# Reading an antibody interface with an HxlR-type protein

The target is an HxlR-type helix-turn-helix domain-containing protein from Bacillales, possibly a single domain of it. The site is rich in arginine and lysine and spans helices, strands and loops.

Target sequence: MNSPYSQKIVQPDISLTICGYSKVLEIVSNKWTGLVIYAMEDGIIRYGDMRRRIEGISKKMLTQTLRQLERDGLVNRKITPAVPPIVEYSLSGLGESLLVPMKALNQWTKENYSQVELARENYDRINSGE

Starting antibody Fv: VH: EVQLVESGGGLVQPGGSLRLSCAASGFTFSKYEMNWVRQAPGKGLEWVSWISLGGDRTYYADSVKGRFTISRDNAKNSLSLQMNSLRDEDTAVYYCARDLEYEFGNTIDVWGQGTTVTVSS VL: DIQMTQSPSSVSASVGDRVTITCRASQGIYDNVAWYQQKPGKAPKFLIYAASRLQSGVPSRFSGSGSGTDFTLTISSLQPEDFATYYCLQDYDDFYTFGGGTKVEIK

The predicted pose of the binder on its target:
Amino acid sequence: MNSPYSQKIVQPDISLTICGYSKVLEIVSNKWTGLVIYAMEDGIIRYGDMRRRIEGISKKMLTQTLRQLERDGLVNRKITPAVPPIVEYSLSGLGESLLVPMKALNQWTKENYSQVELARENYDRINSGE
Amino acid sequence: EVQLVESGGGLVQPGGSLRLSCAASGFTFSKYEMNWVRQAPGKGLEWVSWISLGGDRTYYADSVKGRFTISRDNAKNSLSLQMNSLRDEDTAVYYCARDLEYEFGNTIDVWGQGTTVTVSS
Amino acid sequence: DIQMTQSPSSVSASVGDRVTITCRASQGIYDNVAWYQQKPGKAPKFLIYAASRLQSGVPSRFSGSGSGTDFTLTISSLQPEDFATYYCLQDYDDFYTFGGGTKVEIK
Repeated sequence: MNSPYSQKIVQPDISLTICGYSKVLEIVSNKWTGLVIYAMEDGIIRYGDMRRRIEGISKKMLTQTLRQLERDGLVNRKITPAVPPIVEYSLSGLGESLLVPMKALNQWTKENYSQVELARENYDRINSGE
Repeated sequence: EVQLVESGGGLVQPGGSLRLSCAASGFTFSKYEMNWVRQAPGKGLEWVSWISLGGDRTYYADSVKGRFTISRDNAKNSLSLQMNSLRDEDTAVYYCARDLEYEFGNTIDVWGQGTTVTVSS
Repeated sequence: DIQMTQSPSSVSASVGDRVTITCRASQGIYDNVAWYQQKPGKAPKFLIYAASRLQSGVPSRFSGSGSGTDFTLTISSLQPEDFATYYCLQDYDDFYTFGGGTKVEIK
């Protein structure tokens, strides 16, 4: 709460709530989203194959992730009539374009995360026992 | 015709062991995950266990975890349930059940006829 | 665990009646619900998956609906062969859970 004598009101000028950036961050911040997208990197894949390839993923997590990706237009689902039906997943063109920034972030992490860890360790050492 | 035929049920004392088998035919067994489901007399259905295609992942209901072991032999088209430390509440008809993959997971589509296990002192 | 609460536990109805059976999940499970019919002494029969999709060979008088937490199985015009116990199943989790069952009795 501002002082009752304040002559101005500071308005936020940095916001992600209206722009799509914050919404995309919500999508990719789920740790399973990256792995599910990467499982489709090489083309069409079935639900069961994704479940087997992605270490530790549960049915609940895979289903939640695929439904969200389909809702956001990043994943295509193709159902071929058969007994039982054949269901296949692939990245949409939009989903494939998202791989580019995801791979760039992954590459930055490979190159720089050891420096992040060192800085954190140094900070913790300096501030430990305080 | 897709068929699942259970065997190995019988009468056993509390604390005893029993091994159930399920013979599969009419489909490529190694391409389907499998389940055991049981039904106590006059009661509802209770899922017991699930096994992956290669047998490398398994899940168990809390009521049987640590006592029951699901396994499969894809060369023999057979599913098994080793039941140890049996209790009165394990008395049930045991069904072998096949998973059907659909777009958001798996569900049970094919059931065997069941085999009866009675645990009685 | 995801609990499935099925109601009613039994219903008596006449041939031609509309019968509605409900299941409630303890959390949101999208449409990951299947329905089974079981006659005395027989194995369950697969009726419906994905809440509303009829399995091949199931009569069109059977329908399913719902999403999230609340699901229904409806028999639009009960027939003598529909005397059975009906179960819902959640297939959302790695650990399957059945509802307690609803016995449909012909009056």

Nothing here is measured in an assay; every structure and effect on binding is a model's prediction. Numbering is sequential along each chain, and binder residues are labelled heavy-chain or light-chain. Each variant is built on and compared with the working design, the best so far.

## 1. Light-chain p.Asp94Trp

Light-chain Asp94 forms a salt bridge with target Arg51, rests against Ser58 and hydrogen-bonds to the Lys59 backbone. How does tryptophan here affect binding?

Result: Very unfavourably; predicted binding suffers greatly. No reliable pose emerges, but lost charge and added bulk are both plausible causes.

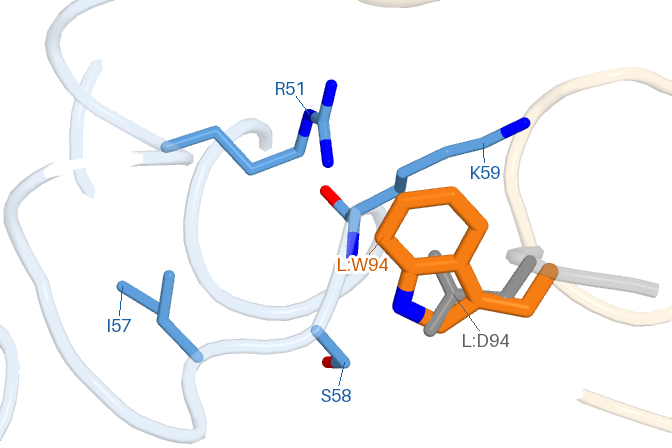
Light-chain p.Asp94Trp, with the old side chain gray, the new one orange, and target Arg51, Ser58 and Lys59 blue. The close-ups each come from a single predicted structure, whose polar contacts are dashed; the text goes by what most predictions agree on, which may be fewer bonds.

## 2. Heavy-chain p.Tyr59Gln and p.Glu101Asp

Heavy-chain Tyr59 grazes target Arg51, while heavy-chain Glu101 pairs with target Arg46 and hydrogen-bonds to the Gly48 backbone. Are these mutations deleterious?

Result: Yes, severely so in the prediction, which leaves the pose uncertain. The shorter acid may fall short of its partners, though neither mutation is tested alone.

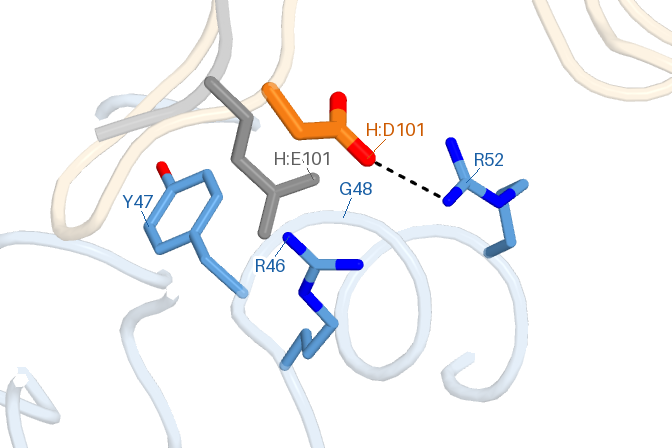
Heavy-chain p.Glu101Asp with target Arg46, Tyr47, Gly48 and Arg52.

## 3. Light-chain p.Asp94Gln

Glutamine replaces the aspartate paired with target Arg51. Would this variant outcompete the working design?

Result: No, it is predicted to lose heavily, with no dependable pose. Since a modest polar residue fails as tryptophan does, the missing charge probably matters.

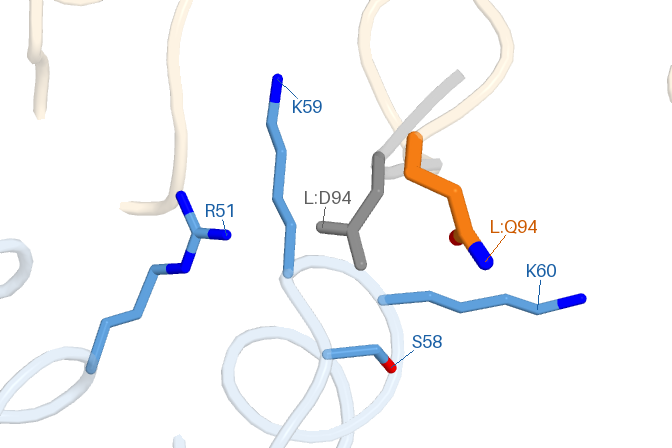
Light-chain p.Asp94Gln with target Arg51, Ser58 and Lys59.

## 4. Light-chain p.Arg53Val

Light-chain Arg53, in CDR-L2, lies near the likewise positive target Arg77. Would valine disrupt binding?

Result: No, modelled binding looks undisturbed. Valine makes no lasting contact, and any repulsion it relieves seems minor. Arginine stays.

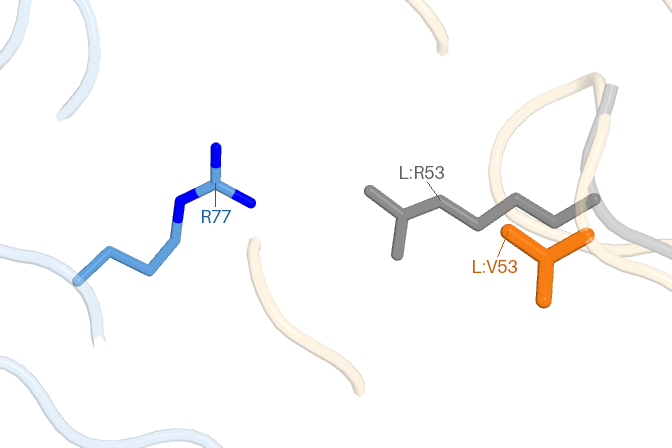
Light-chain p.Arg53Val with target Arg77.

## 5. Heavy-chain p.Phe104Met

Heavy-chain Phe104, in CDR-H3, lies against target Thr63, Arg67 and Arg77, its backbone hydrogen-bonding to Thr63. How does the methionine variant stack up?

Result: Ahead on predicted binding, so it becomes the working design. Methionine loses the hydrogen bond and target Arg77 but keeps Thr63 and Arg67 and adds Tyr47, Leu66 and Tyr89. Its flexibility probably helps it reach this hydrophobic patch.

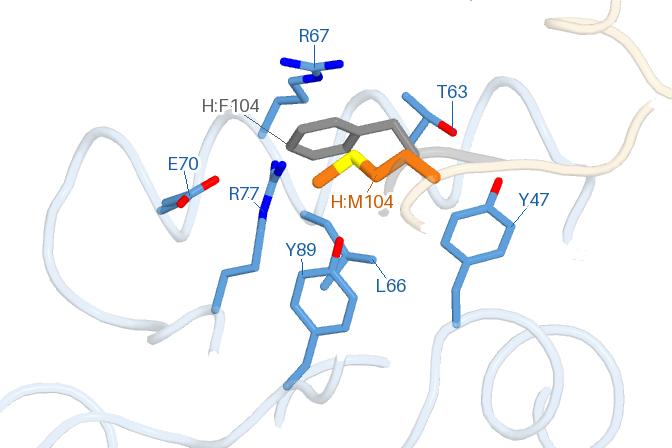
Heavy-chain p.Phe104Met with target Tyr47, Thr63, Leu66, Arg67 and Tyr89.

## 6. Light-chain p.Tyr30Asn

Light-chain Tyr30, in CDR-L1, now rests on target Thr63 and Arg67. What is the effect of asparagine?

Result: Strongly unfavourable for computed binding, with no trustworthy pose. A small amide presumably cannot replace the ring's broad packing surface.

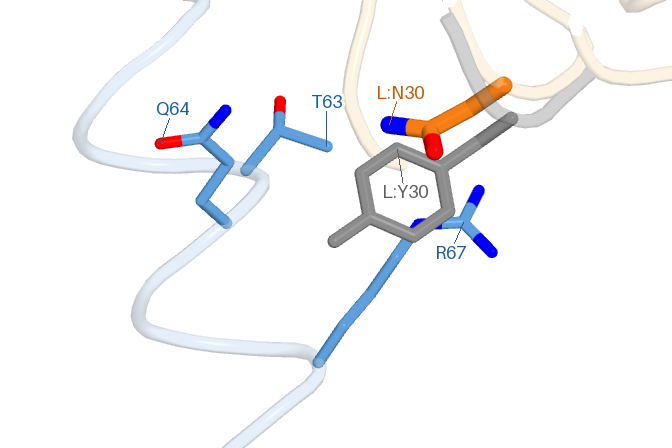
Light-chain p.Tyr30Asn with target Thr63, Gln64 and Arg67.

## 7. Heavy-chain p.Glu33Trp and light-chain p.Tyr96Gln

Heavy-chain Glu33 forms a salt bridge with target Arg52, and light-chain Tyr96 brushes target Lys59. Is this pair deleterious?

Result: Yes, predicted binding falls sharply and the pose is unresolved. Losing the salt bridge is a likely cause, but the two effects cannot be separated.

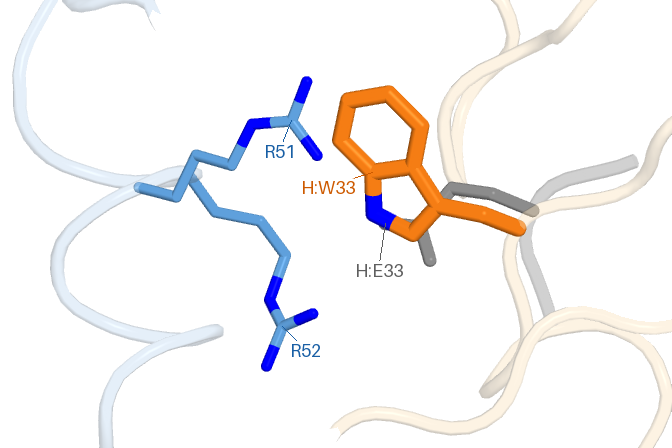
Heavy-chain p.Glu33Trp with target Arg51 and Arg52.

## 8. Heavy-chain p.Arg57Ala and light-chain p.Tyr92Trp

Heavy-chain Arg57 hydrogen-bonds to the backbone of target Arg51 despite their like charges. Light-chain Tyr92 lies against target Lys60 and Thr63, hydrogen-bonding to Gln64 and the Lys60 backbone. Would this variant outcompete the working design?

Result: No, it is expected to lose badly and cannot be placed reliably. The lost arginine bond, the larger ring or both could be responsible.

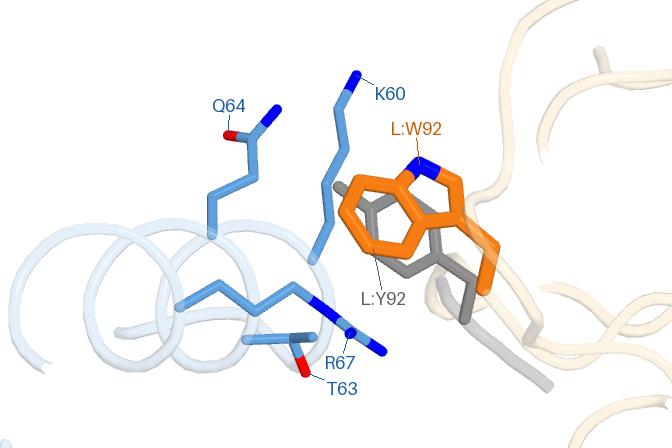
Light-chain p.Tyr92Trp with target Lys60, Thr63 and Gln64.

## 9. Heavy-chain p.Glu103Asp

In the working design, heavy-chain Glu103 touches target Val87, and its backbone hydrogen-bonds to target Tyr89. Would aspartate disrupt binding?

Result: No, it enhances predicted binding and is carried forward. Aspartate forms a salt bridge with target Arg77, still touches Val87 and hydrogen-bonds to Tyr89, suggesting that the shorter acid places its charge better. Elsewhere, light-chain Tyr49 meets target Pro84, while light-chain Tyr92 loses its backbone bond.

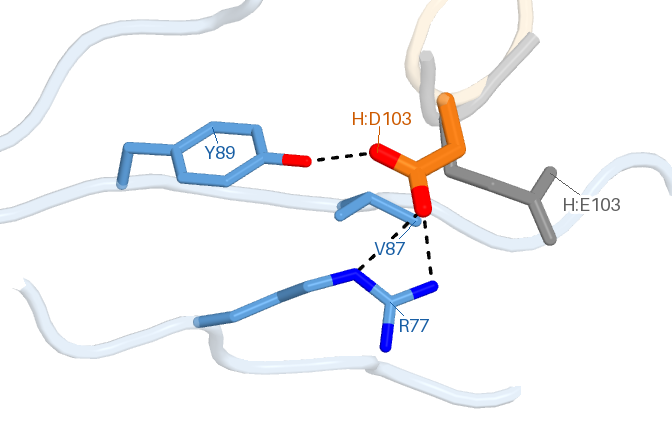
Heavy-chain p.Glu103Asp with target Arg77, Val87 and Tyr89.

## 10. Light-chain p.Asp91Glu

The backbone of light-chain Asp91, in CDR-L3, hydrogen-bonds to target Lys59. How does the glutamate variant compare?

Result: It falls behind on modelled binding. The backbone bond persists, so the contacts do not explain the loss.

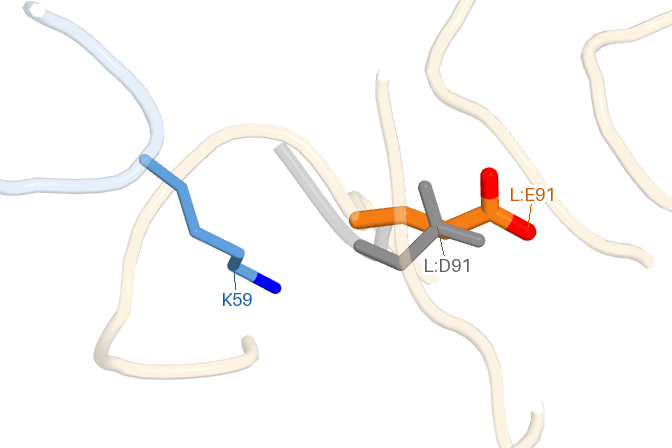
Light-chain p.Asp91Glu with target Lys59.

## 11. Light-chain p.Asp94Gln

In the updated working design, light-chain Asp94 still pairs with target Arg51 and contacts Ser58 and Lys59. What effect does glutamine have now?

Result: A very unfavourable one; predicted binding drops steeply. Glutamine only skims target Ser58 and Lys59. Target Arg51 pairs with heavy-chain Glu33 instead and loses its packing with heavy-chain Trp50, suggesting that the aspartate helps position it.

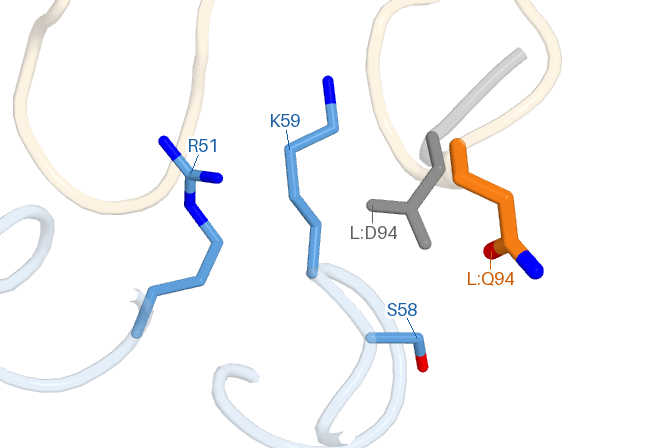
Light-chain p.Asp94Gln with target Arg51, Ser58 and Lys59.

## 12. Heavy-chain p.Met104Tyr

Heavy-chain Met104 nestles among target Tyr47, Thr63, Leu66, Arg67 and Tyr89. Is tyrosine deleterious?

Result: Yes, computed binding weakens. Tyrosine hydrogen-bonds to target Glu70, Arg77 and, through its backbone, Thr63, but leaves Tyr47, Leu66 and Tyr89. The polar gains apparently do not repay the lost hydrophobic packing.

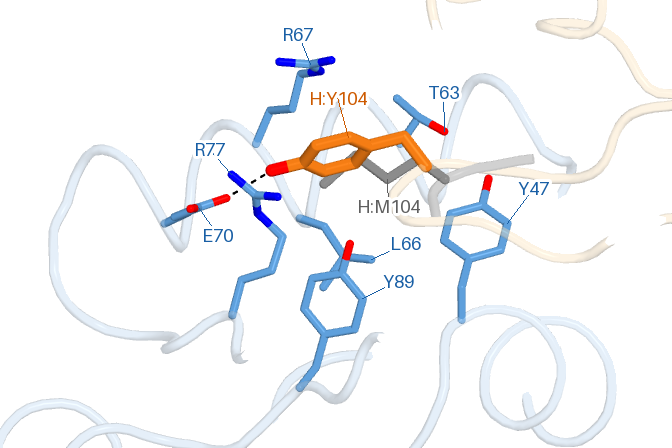
Heavy-chain p.Met104Tyr with target Tyr47, Leu66, Glu70, Arg77 and Tyr89.

## 13. Light-chain p.Tyr92Thr

Light-chain Tyr92 covers target Lys60 and Thr63 and hydrogen-bonds to Gln64. Would the threonine variant outcompete the working design?

Result: No, it is predicted to lose. Threonine only grazes target Lys59 and Lys60, and neighbouring light-chain Asp93 loses its backbone bond to target Lys59. Threonine is probably too short to stand in for the ring.

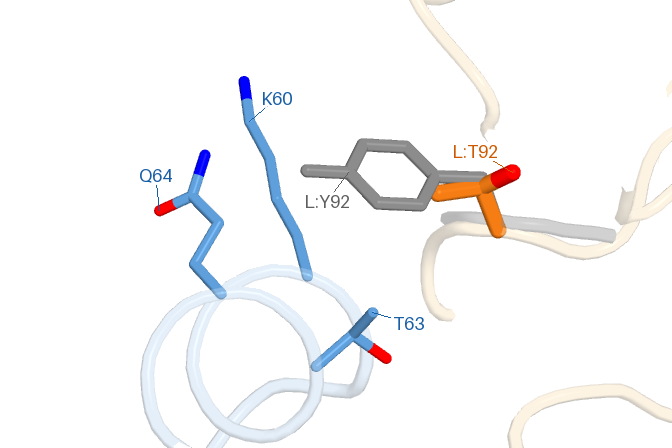
Light-chain p.Tyr92Thr with target Lys60, Thr63 and Gln64.

## 14. Heavy-chain p.Leu53Gln

Heavy-chain Leu53, in CDR-H2, leans on target Arg52. Would glutamine disrupt binding?

Result: No, predicted binding is about the same. Glutamine makes the same contact, which seems not to require a hydrophobic residue. Leucine stays.

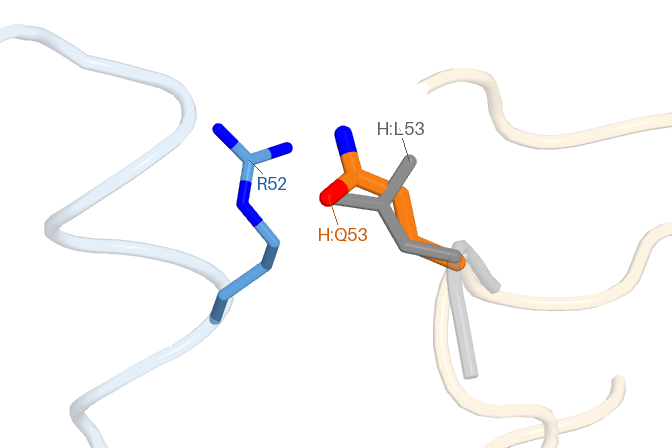
Heavy-chain p.Leu53Gln with target Arg52.

## 15. Heavy-chain p.Leu53Tyr and p.Tyr102Met

Heavy-chain Leu53 contacts target Arg52, whereas heavy-chain Tyr102 has no consistent target partner. How does this variant stack up?

Result: Roughly level on modelled binding, so neither mutation is kept. The new tyrosine brushes target Arg52, and the methionine brushes target Tyr47 and Pro84. Salt bridges to target Arg46 and Arg51 appear while others to Arg52 and Arg77 vanish, perhaps cancelling out.

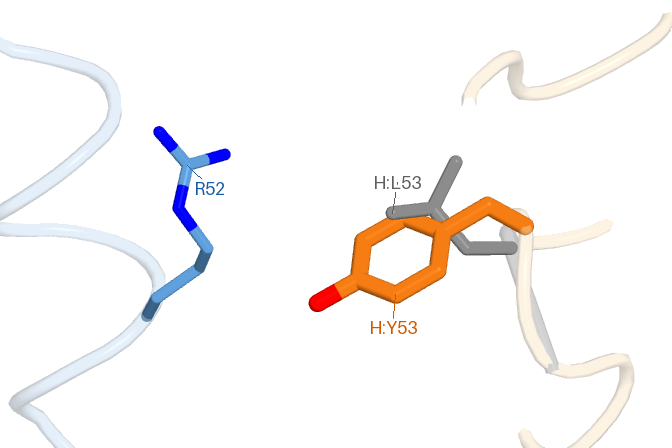
Heavy-chain p.Leu53Tyr with target Arg52, the old binder superimposed on the new pose.

## 16. Heavy-chain p.Met104Phe and p.Asn106Phe

Heavy-chain Met104 occupies the patch around target Tyr47, Leu66 and Tyr89, while heavy-chain Asn106 scarcely reaches target Arg51 and Lys59. What is the effect of phenylalanine at both?

Result: Favourable; predicted binding improves and both mutations are kept. Heavy-chain Phe106 settles against target Tyr47, Gly48 and Arg51. Heavy-chain Phe104 recovers its original contacts and also reaches target Leu66 and Tyr89, while heavy-chain Glu101 gains contact with target Tyr47. The rings may cover the patch better together, but neither can be credited alone.

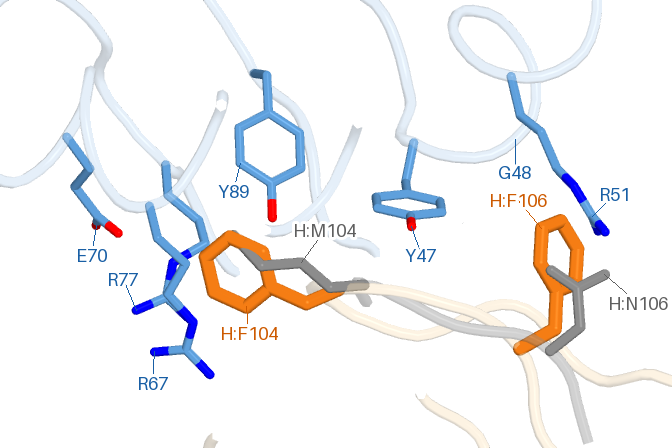
Heavy-chain p.Met104Phe and p.Asn106Phe with target Tyr47, Gly48, Arg51, Arg67, Arg77 and Tyr89.

## 17. Light-chain p.Asp91Glu

Light-chain Asp91 still bonds through its backbone to target Lys59. Is glutamate deleterious in this setting?

Result: Yes, predicted binding weakens again, and aspartate stays. The bond survives, and although heavy-chain Phe104 loses contact with target Tyr89, nothing local explains the result.

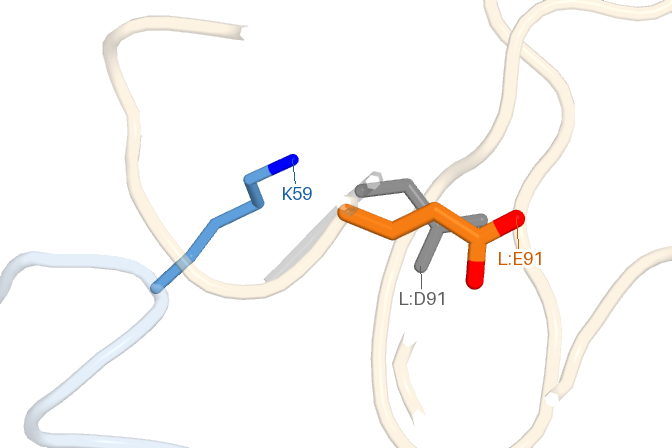
Light-chain p.Asp91Glu with target Lys59.

## What the target wants from a binder

Variant 16 is the best overall, differing from the start by heavy-chain p.Glu103Asp and p.Asn106Phe. Its predicted binding is far better than the starting design's, with moderate confidence in the modelled interface.

Final sequence: VH: EVQLVESGGGLVQPGGSLRLSCAASGFTFSKYEMNWVRQAPGKGLEWVSWISLGGDRTYYADSVKGRFTISRDNAKNSLSLQMNSLRDEDTAVYYCARDLEYDFGFTIDVWGQGTTVTVSS VL: DIQMTQSPSSVSASVGDRVTITCRASQGIYDNVAWYQQKPGKAPKFLIYAASRLQSGVPSRFSGSGSGTDFTLTISSLQPEDFATYYCLQDYDDFYTFGGGTKVEIK

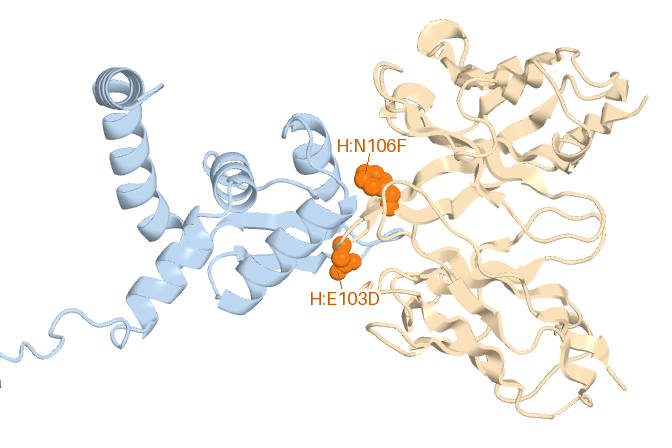
The final complex, with the target pale blue, the binder pale orange and side chains that differ from the start as orange spheres.

The predictions favour acids facing the target's arginines, most clearly light-chain Asp94 opposite target Arg51 and the short heavy-chain Asp103 opposite target Arg77. Heavy-chain Glu33 and Glu101, facing target Arg52 and Arg46, also look important, though that evidence comes from paired mutations.

They also favour broad packing: tyrosines at light-chain 30 and 92 along the helix bearing target Thr63, and hydrophobic CDR-H3 residues reaching target Tyr47, Leu66 and Tyr89, best supplied here by heavy-chain Phe104 with Phe106. Position 53 in either chain tolerates the changes tried.

By these predictions, a designer should avoid neutralising light-chain Asp94, lengthening light-chain Asp91, shrinking light-chain Tyr30 or Tyr92, or trading hydrophobic packing at heavy-chain 104 for hydrogen bonds.